Designing a minibinder against a rhodanese-like protein

The target is a rhodanese-like domain-containing protein from Cyanophyceae, the cyanobacteria. Its binding site combines a helix rich in aromatic side chains, accessible backbone at the start of that helix, and the surrounding loops.

Target sequence: MSQYADSSVLVDTQWLANHLNDPNVRIIEVDMSLEPYKNAHIPSAVFWNIFTDLLLPDLKMNWDAQAFEKLMARSGITNDTTVIAYGSYPGTGAWIFWLLKVFGHENARVLNGGYQKWKSEACPLLMRRLTLLMRSPAFKTLHFYAKLYLPITTILTHGL

Starting binder sequence: MKVRIRYDGKEREVNASPEQLKLLKEYVRAMKKETDPSIVIFFDDDDDDDDDDDDIVIEVSPENSFFFENMIESFQ

A model of the two together, with the target as the first chain:
Amino acid sequence: MSQYADSSVLVDTQWLANHLNDPNVRIIEVDMSLEPYKNAHIPSAVFWNIFTDLLLPDLKMNWDAQAFEKLMARSGITNDTTVIAYGSYPGTGAWIFWLLKVFGHENARVLNGGYQKWKSEACPLLMRRLTLLMRSPAFKTLHFYAKLYLPITTILTHGL
Amino acid sequence: MKVRIRYDGKEREVNASPEQLKLLKEYVRAMKKETDPSIVIFFDDDDDDDDDDDDIVIEVSPENSFFFENMIESFQ
Repeated sequence: MSQYADSSVLVDTQWLANHLNDPNVRIIEVDMSLEPYKNAHIPSAVFWNIFTDLLLPDLKMNWDAQAFEKLMARSGITNDTTVIAYGSYPGTGAWIFWLLKVFGHENARVLNGGYQKWKSEACPLLMRRLTLLMRSPAFKTLHFYAKLYLPITTILTHGL
Repeated sequence: MKVRIRYDGKEREVNASPEQLKLLKEYVRAMKKETDPSIVIFFDDDDDDDDDDDDIVIEVSPENSFFFENMIESFQ
């Protein structure tokens, strides 16, 4: 029986649905490719590509703290930001919750029931083939979108 | 400290600091909350060995095995 994380670790779907515009809450979709995010995502969610944002080219986890801090910064995450992650694969949110804790970000929470429950309860989804929200708010160009559309192995975020 | 991890019919042994182990246990508990009821993940730290090492039994979906293996390889 695990009760240690009930109030400080979990958020319910209705809570998150009511905080989609909260500047102190950031939602991250984490997947192997951009395609699930393009089909549908939680409004305001930022996309992280597992292979190019979290792994090294040899597919080992990237433990470089500076690289992770840059990822957090471009995602609009500060020390005060509550981060909730999800993905197409059940367990993704818990995995990122753990990763955030390893890197010292304490304001991480897990969506109770994950993305599957969010969808089954018909909570808000942004369903677009092309959406301006996929681009960083700082840079809105179609070539950036095209780079995010390519799958895992041919795009290094800022590969130079 | 050595930790034996069983998942997907495999067994891995890793070295983990007490803090790494605590965070791994938090991860497992969080996964149970996120994926209810699809995966049963439980700790098995019974004394089925005399080495005083912790046993962790984790059942993950095949899709998650890749990420899990990458995580535990980083424990060295």

The 76-residue minibinder meets this site with two helices. From the first, Leu23, Tyr27 and Ala30 lie along the target helix between Ala94 and Lys101, while Glu34 reaches its start. From the second, Phe66, Phe67 and Met71 cover a target surface that includes Leu55, Trp95 and Trp98. Each mutant is made from the best design so far and compared with it. All structures here, and every gain, loss or tie, are computed rather than measured.

1. Introducing E34A into the binder decreases its predicted affinity. The binder's Glu34 hydrogen-bonds to the backbone of target Gly91, Gly93 and Ala94 and rests against target Val110; with alanine, the binder cannot be placed reliably. A carboxylate suits the free amide groups at the start of a helix, so the mutation probably removes an anchor.

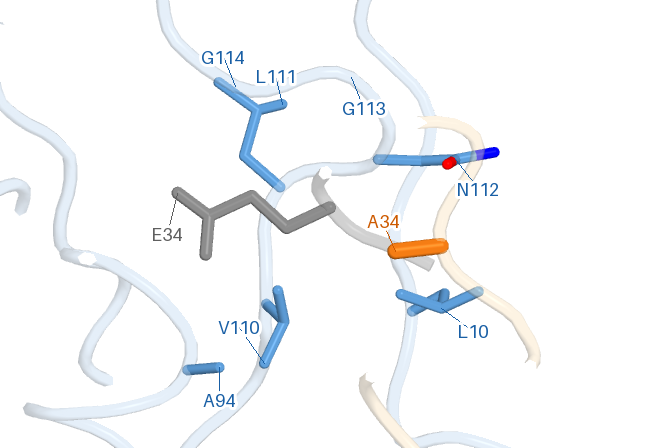
E34A, with the old side chain in gray, the new one in orange and target residues including Ala94, Val110 and Gly113 in blue. Dashes in these pictures mark polar contacts in a single prediction; the text follows the consensus of the predictions, so the two can differ.

2. The predicted affinity with A30I roughly equals that of the starting design. Alanine touches target Ala94 and Val110, and isoleucine extends this to Val9 and Phe97. Elsewhere, the binder's Phe66 and Phe67 adjust their packing, and its Glu34 loses the hydrogen bond to target Gly91. The gains and losses may cancel, and the mutation is not kept.

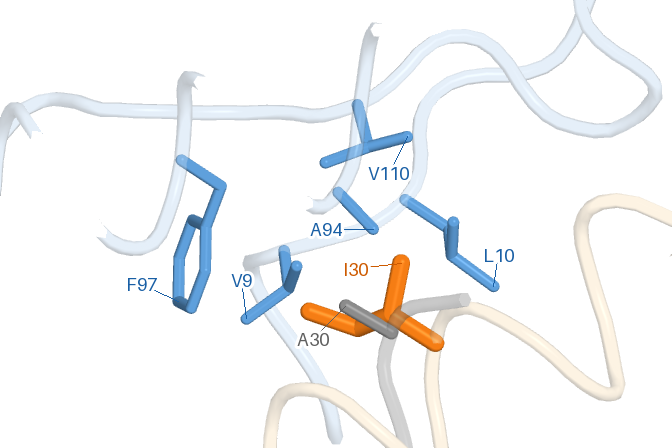
A30I beside target Val9, Ala94, Phe97 and Val110.

3. For N70T, the computed verdict is improved binding. The binder's Asn70 hydrogen-bonds to the backbone of target Leu59, whereas threonine hydrogen-bonds to target Trp95 and packs against both that ring and Met61. The binder's Phe66 also trades target Leu59 for Ile50 and Trp95. Threonine's hydroxyl and methyl plausibly suit a tryptophan, which offers a polar NH on a large nonpolar surface. N70T is carried forward.

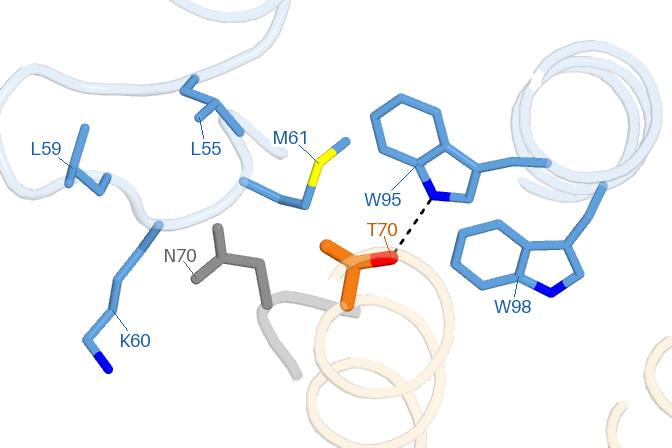
N70T among target Leu59, Met61, Trp95 and Trp98.

4. When it comes to M1P with E73D, predicted binding gets better. The binder's Glu73 only grazes target Lys60 and Met61, but the shorter aspartate forms a salt bridge with that lysine. Binder position 1, in the first strand, has no lasting target contact as either methionine or proline. The salt bridge is the more visible change, but the mutations arrive together and neither can take the credit alone. Both are kept.

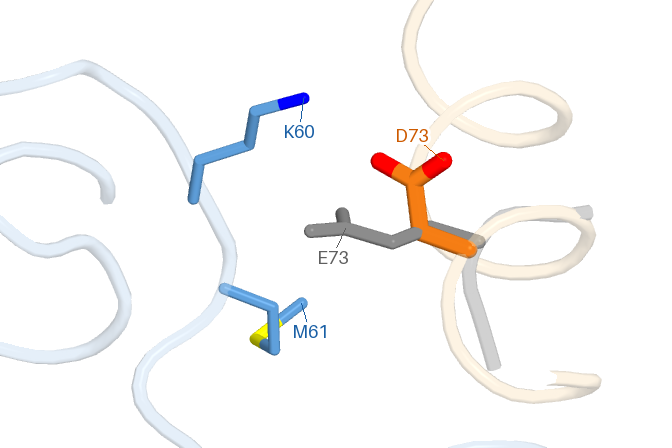
E73D next to target Lys60 and Met61.

5. Introducing L23F and E34Y sharply decreases predicted affinity. Beforehand, the binder's Leu23 lies against target Trp98 and Lys101, and its Glu34 hydrogen-bonds to the target backbone from Gly91 to Ala94. The mutant has no dependable binding mode. As with alanine, I suspect the missing carboxylate, here replaced by a bulky ring, although the larger side chain at binder position 23 may contribute.

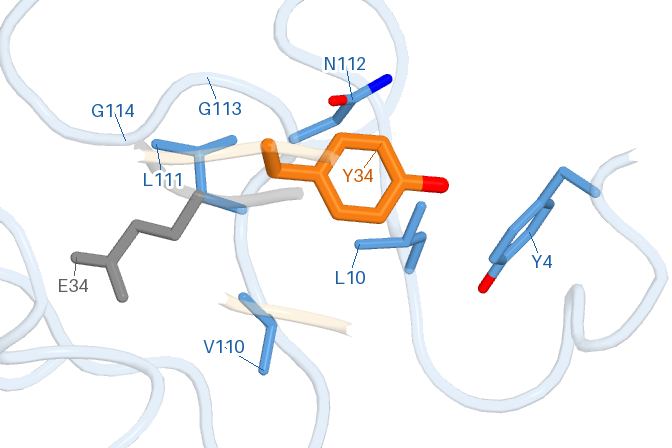
E34Y laid onto the earlier design's pose, near target Tyr4, Leu10, Val110 and Gly114.

6. The modelled affinity conferred by Y27T and A30L exceeds that of the best design so far. At binder position 27, threonine keeps tyrosine's contacts with target Ala94 and Trp98 but gives up Trp95. At position 30, leucine keeps target Phe97, leaves Ala94 and reaches Val9 and Val110. The binder's Glu26 also settles against target Phe97. Trimming one side chain while enlarging another a turn away may seat the helix better, though their effects cannot be separated. Both are carried forward.

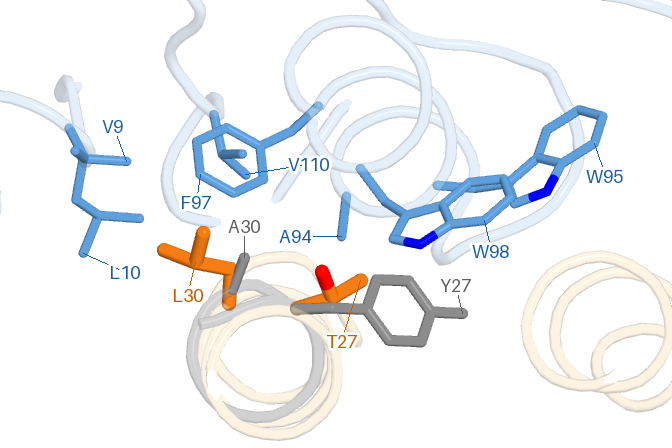
Y27T and A30L facing target Val9, Ala94, Phe97, Trp98 and Val110.

7. The verdict on M71W is weaker predicted binding. Methionine and tryptophan at this binder position both lie against target Trp98, so the contacts do not explain the loss. Perhaps a flexible thioether chain adapts to the target's indole better than another rigid ring can.

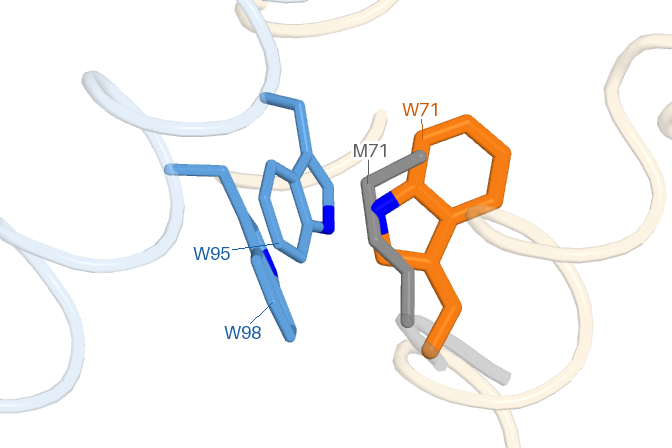
M71W beside target Trp95 and Trp98.

8. With M71T, predicted binding gets far worse. Threonine fails to maintain methionine's contact with target Trp98, the binder shifts, and its Phe66 comes away from target Ile50, Leu55 and Trp95. A short, beta-branched side chain probably lacks the necessary reach and is also less suited to a helix. The binder's Met71 seems to help position the whole second helix.

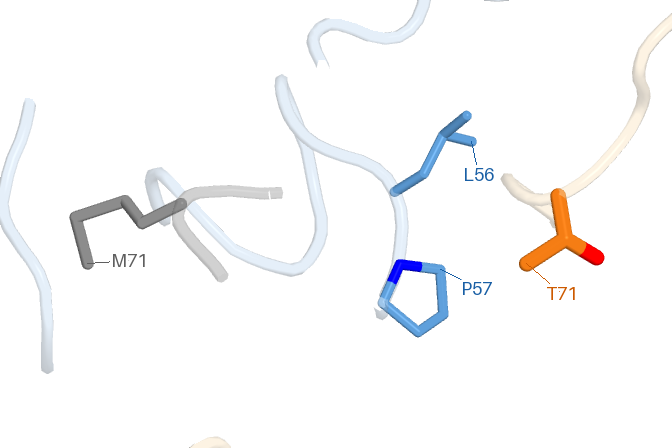
M71T with the old binder laid onto the new pose, showing target Leu56 and Pro57.

9. Introducing N64Y leaves predicted affinity about where it was. The binder's Asn64 only brushes target Pro90 in this model; tyrosine packs against that proline and makes a backbone hydrogen bond to target Tyr89. Aromatic rings often sit well on prolines, but the closer contact brings no evident advantage, and asparagine stays.

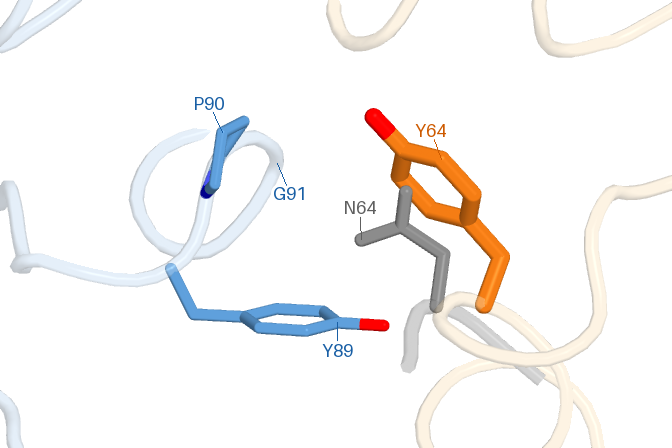
N64Y alongside target Tyr89, Pro90 and Gly91.

10. The expected affinity with L30R and M31L falls far below that of the best design so far. The binder's Leu30 sits among target Val9, Phe97 and Val110, and its Met31 touches target Ala94, but the mutant finds no convincing placement. Burying arginine's charge in that nonpolar patch is the likeliest cause, though a contribution from M31L cannot be excluded.

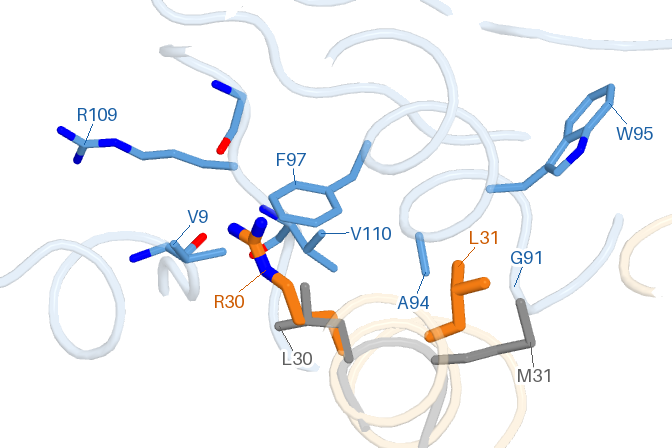
L30R and M31L laid onto the earlier design's pose, near target Val9, Ala94, Phe97 and Val110.

11. For I5L, the verdict is better predicted binding. Neither isoleucine nor leucine at this position in the binder's first strand makes sustained contact with the target, so the interface offers no explanation. An effect on the binder's own packing is possible. I5L is carried forward.

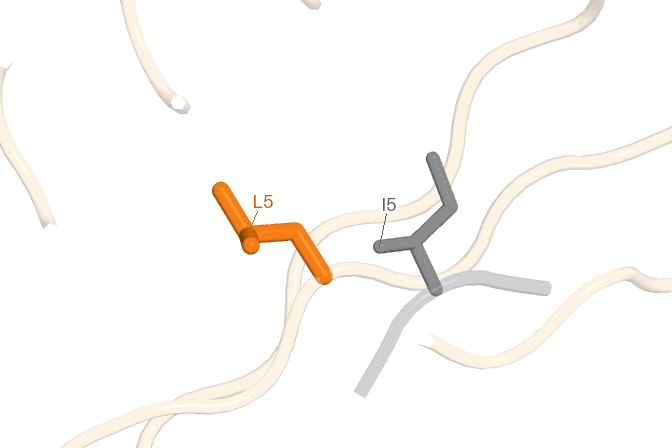
I5L in the binder, with no target residue close enough to be drawn.

12. As for M31F, modelled binding stays about the same. Phenylalanine touches target Gly91 and Ala94, just as methionine does. These small residues seem to leave room for a ring without offering it much additional surface, and the binder keeps Met31.

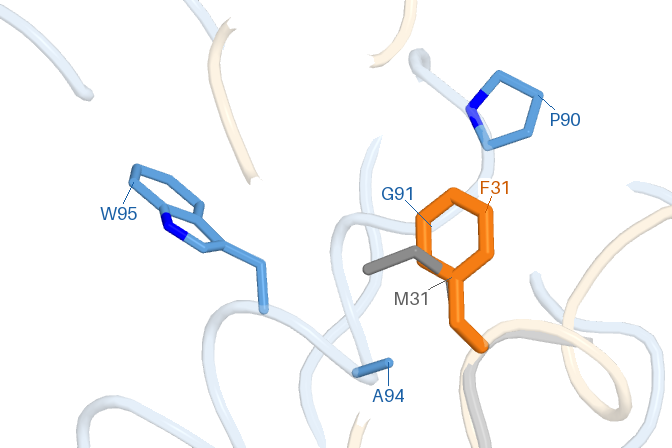
M31F beside target Pro90, Gly91, Ala94 and Trp95.

13. Introducing L30M and F67M leaves computed affinity essentially unchanged. At binder position 30, methionine retains target Val9, Leu10 and Val110 but loses Phe97. At position 67, it retains target Gly91, Thr92 and Trp95 but loses Tyr89. Both replacements are hydrophobic and apparently preserve enough of the packing. Neither is adopted.

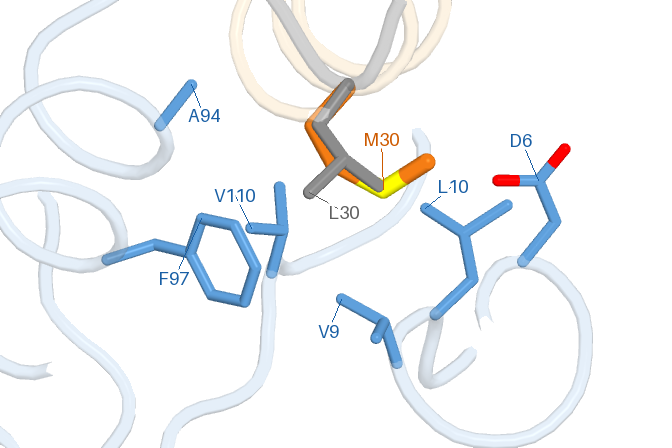
L30M among target Val9, Leu10, Phe97 and Val110.

14. The predicted affinity conferred by L30A and M31F about matches that of the best design so far. Alanine gives up leucine's contacts with target Val9, Leu10 and Phe97, keeping Val110, while phenylalanine adds target Trp95 to Gly91 and Ala94. The binder's Glu26 gains target Val9, but its Thr27 and Thr70 lose some packing. Either the ring compensates for the smaller neighbour, or leucine matters less than its contacts suggest. The pair is not kept.

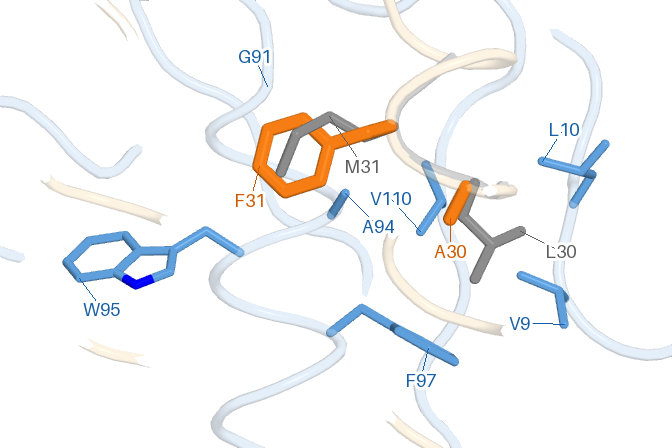
L30A and M31F facing target Val9, Ala94, Trp95, Phe97 and Val110.

15. The computed verdict on L23I with M71G is much weaker binding. The binder's Leu23 and Met71 both press on target Trp98, with the leucine also meeting Lys101; after mutation, the binder's position is uncertain. Glycine removes a side chain and tends to destabilize a helix, which would fit the earlier losses at binder position 71. The altered branching at position 23 may add to the damage.

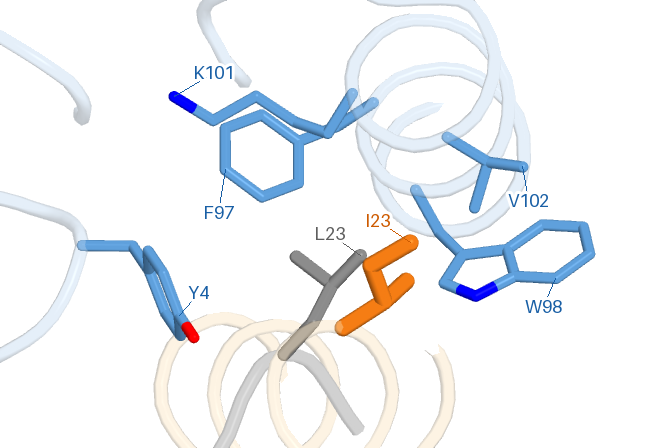
L23I laid onto the earlier design's pose, near target Phe97, Trp98, Lys101 and Val102.

16. Turning to K22V with F67S, predicted binding holds roughly steady. Binder position 22 has no persistent target contact either way. Serine at position 67 still touches target Trp95 but loses phenylalanine's contacts with Tyr89, Gly91 and Thr92. The contacts do not explain why this costs so little; the ring may be dispensable, unless valine compensates indirectly. Neither mutation is retained.

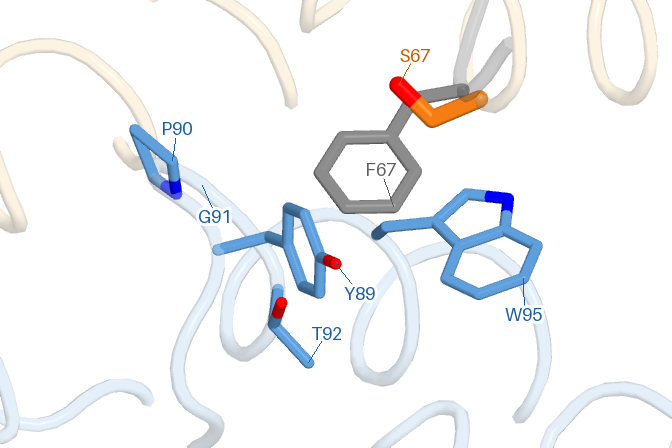
F67S beside target Tyr89, Gly91, Thr92 and Trp95.

17. Introducing T35L makes little difference to predicted affinity. Both side chains rest on target Pro90 from a binder loop. Next door, the binder's Glu34 gains a hydrogen bond to the backbone of target Gly91 and loses a main-chain one with target Gly114. This looks like an even exchange, and threonine stays.

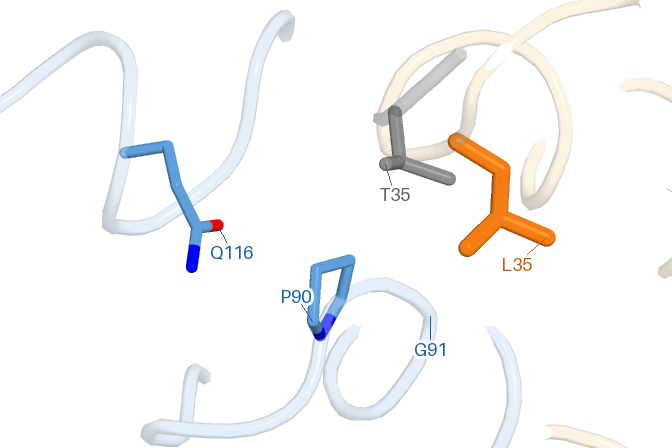
T35L near target Pro90, Gly91 and Gln116.

18. The expected affinity with I39V and D73E is on a par with that of the best design so far. Valine preserves isoleucine's contact with target Pro90, while glutamate gives up the salt bridge and only skims target Lys60. This suggests the bridge is not essential, and cautions against crediting it for the gain in mutant 4. The pair is not carried forward.

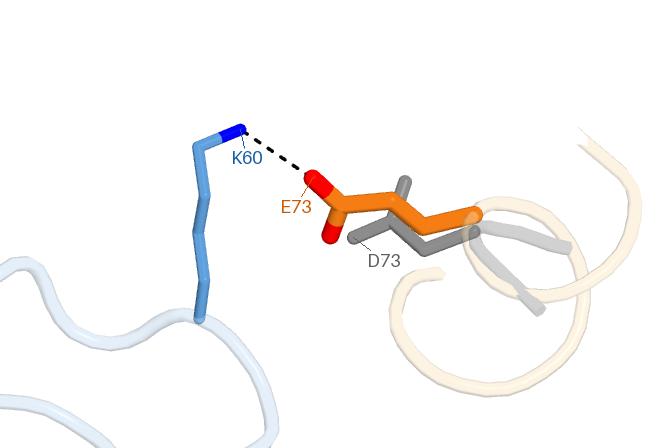
D73E next to target Lys60.

19. For K22Y with N64D, the verdict is little change in predicted binding. Binder position 22 still makes no regular contact with the target. The binder's Asn64 now has a backbone hydrogen bond to target Tyr89 and also bonds to the backbone of Pro90, whereas aspartate hydrogen-bonds only to Tyr89. The binder's Met31 also loses target Gly91. This part of the interface seems to accept several arrangements, and neither mutation is kept.

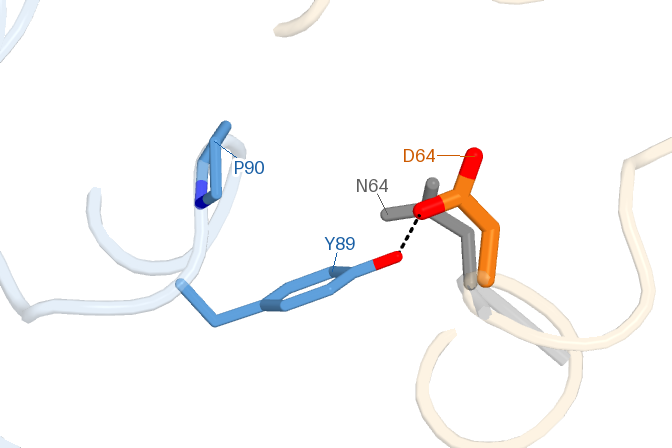
N64D beside target Tyr89 and Pro90.

The best design overall is mutant 11, which carries M1P, I5L, Y27T, A30L, N70T and E73D and is predicted to bind far better than the starting design.

Final binder sequence: PKVRLRYDGKEREVNASPEQLKLLKETVRLMKKETDPSIVIFFDDDDDDDDDDDDIVIEVSPENSFFFETMIDSFQ

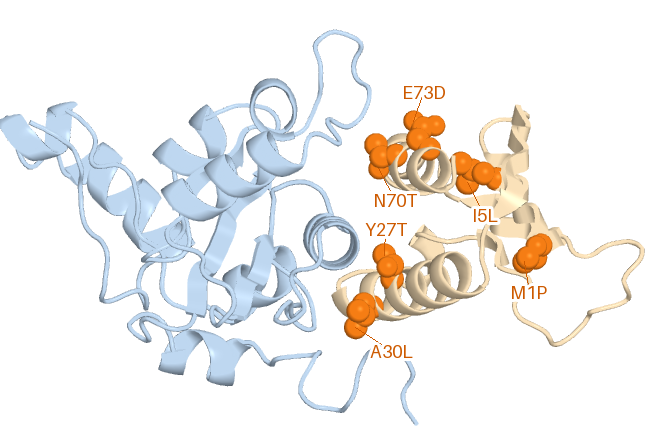
The whole final complex, with the target in pale blue, the binder in pale orange and the side chains that differ from the start as orange spheres.

The predictions favor a binder that pairs a polar anchor with fitted packing around the target's tryptophans. The binder's Glu34 supplies a carboxylate for the backbone near target Gly93 and Ala94. Its Met71 supplies a long, flexible nonpolar chain for target Trp98, which binder Leu23 and Thr27 also contact. Its Thr70, the only interface mutation to improve predicted binding by itself, offers both packing and a hydrogen bond to target Trp95. In the first helix, Thr27 and Leu30 are favored as a pair, although other nonpolar residues at position 30 are tolerated in the combinations tried.

Binder positions 22, 31, 35, 39, 64 and 67 appear more forgiving, and Asp73 suits target Lys60 without seeming necessary. Leu5 is favored despite lying away from the interface. The predictions argue against replacing the binder's Glu34, against exchanging its Met71 for something short or bulky and, probably, against placing a charge in the patch formed by target Val9, Phe97 and Val110.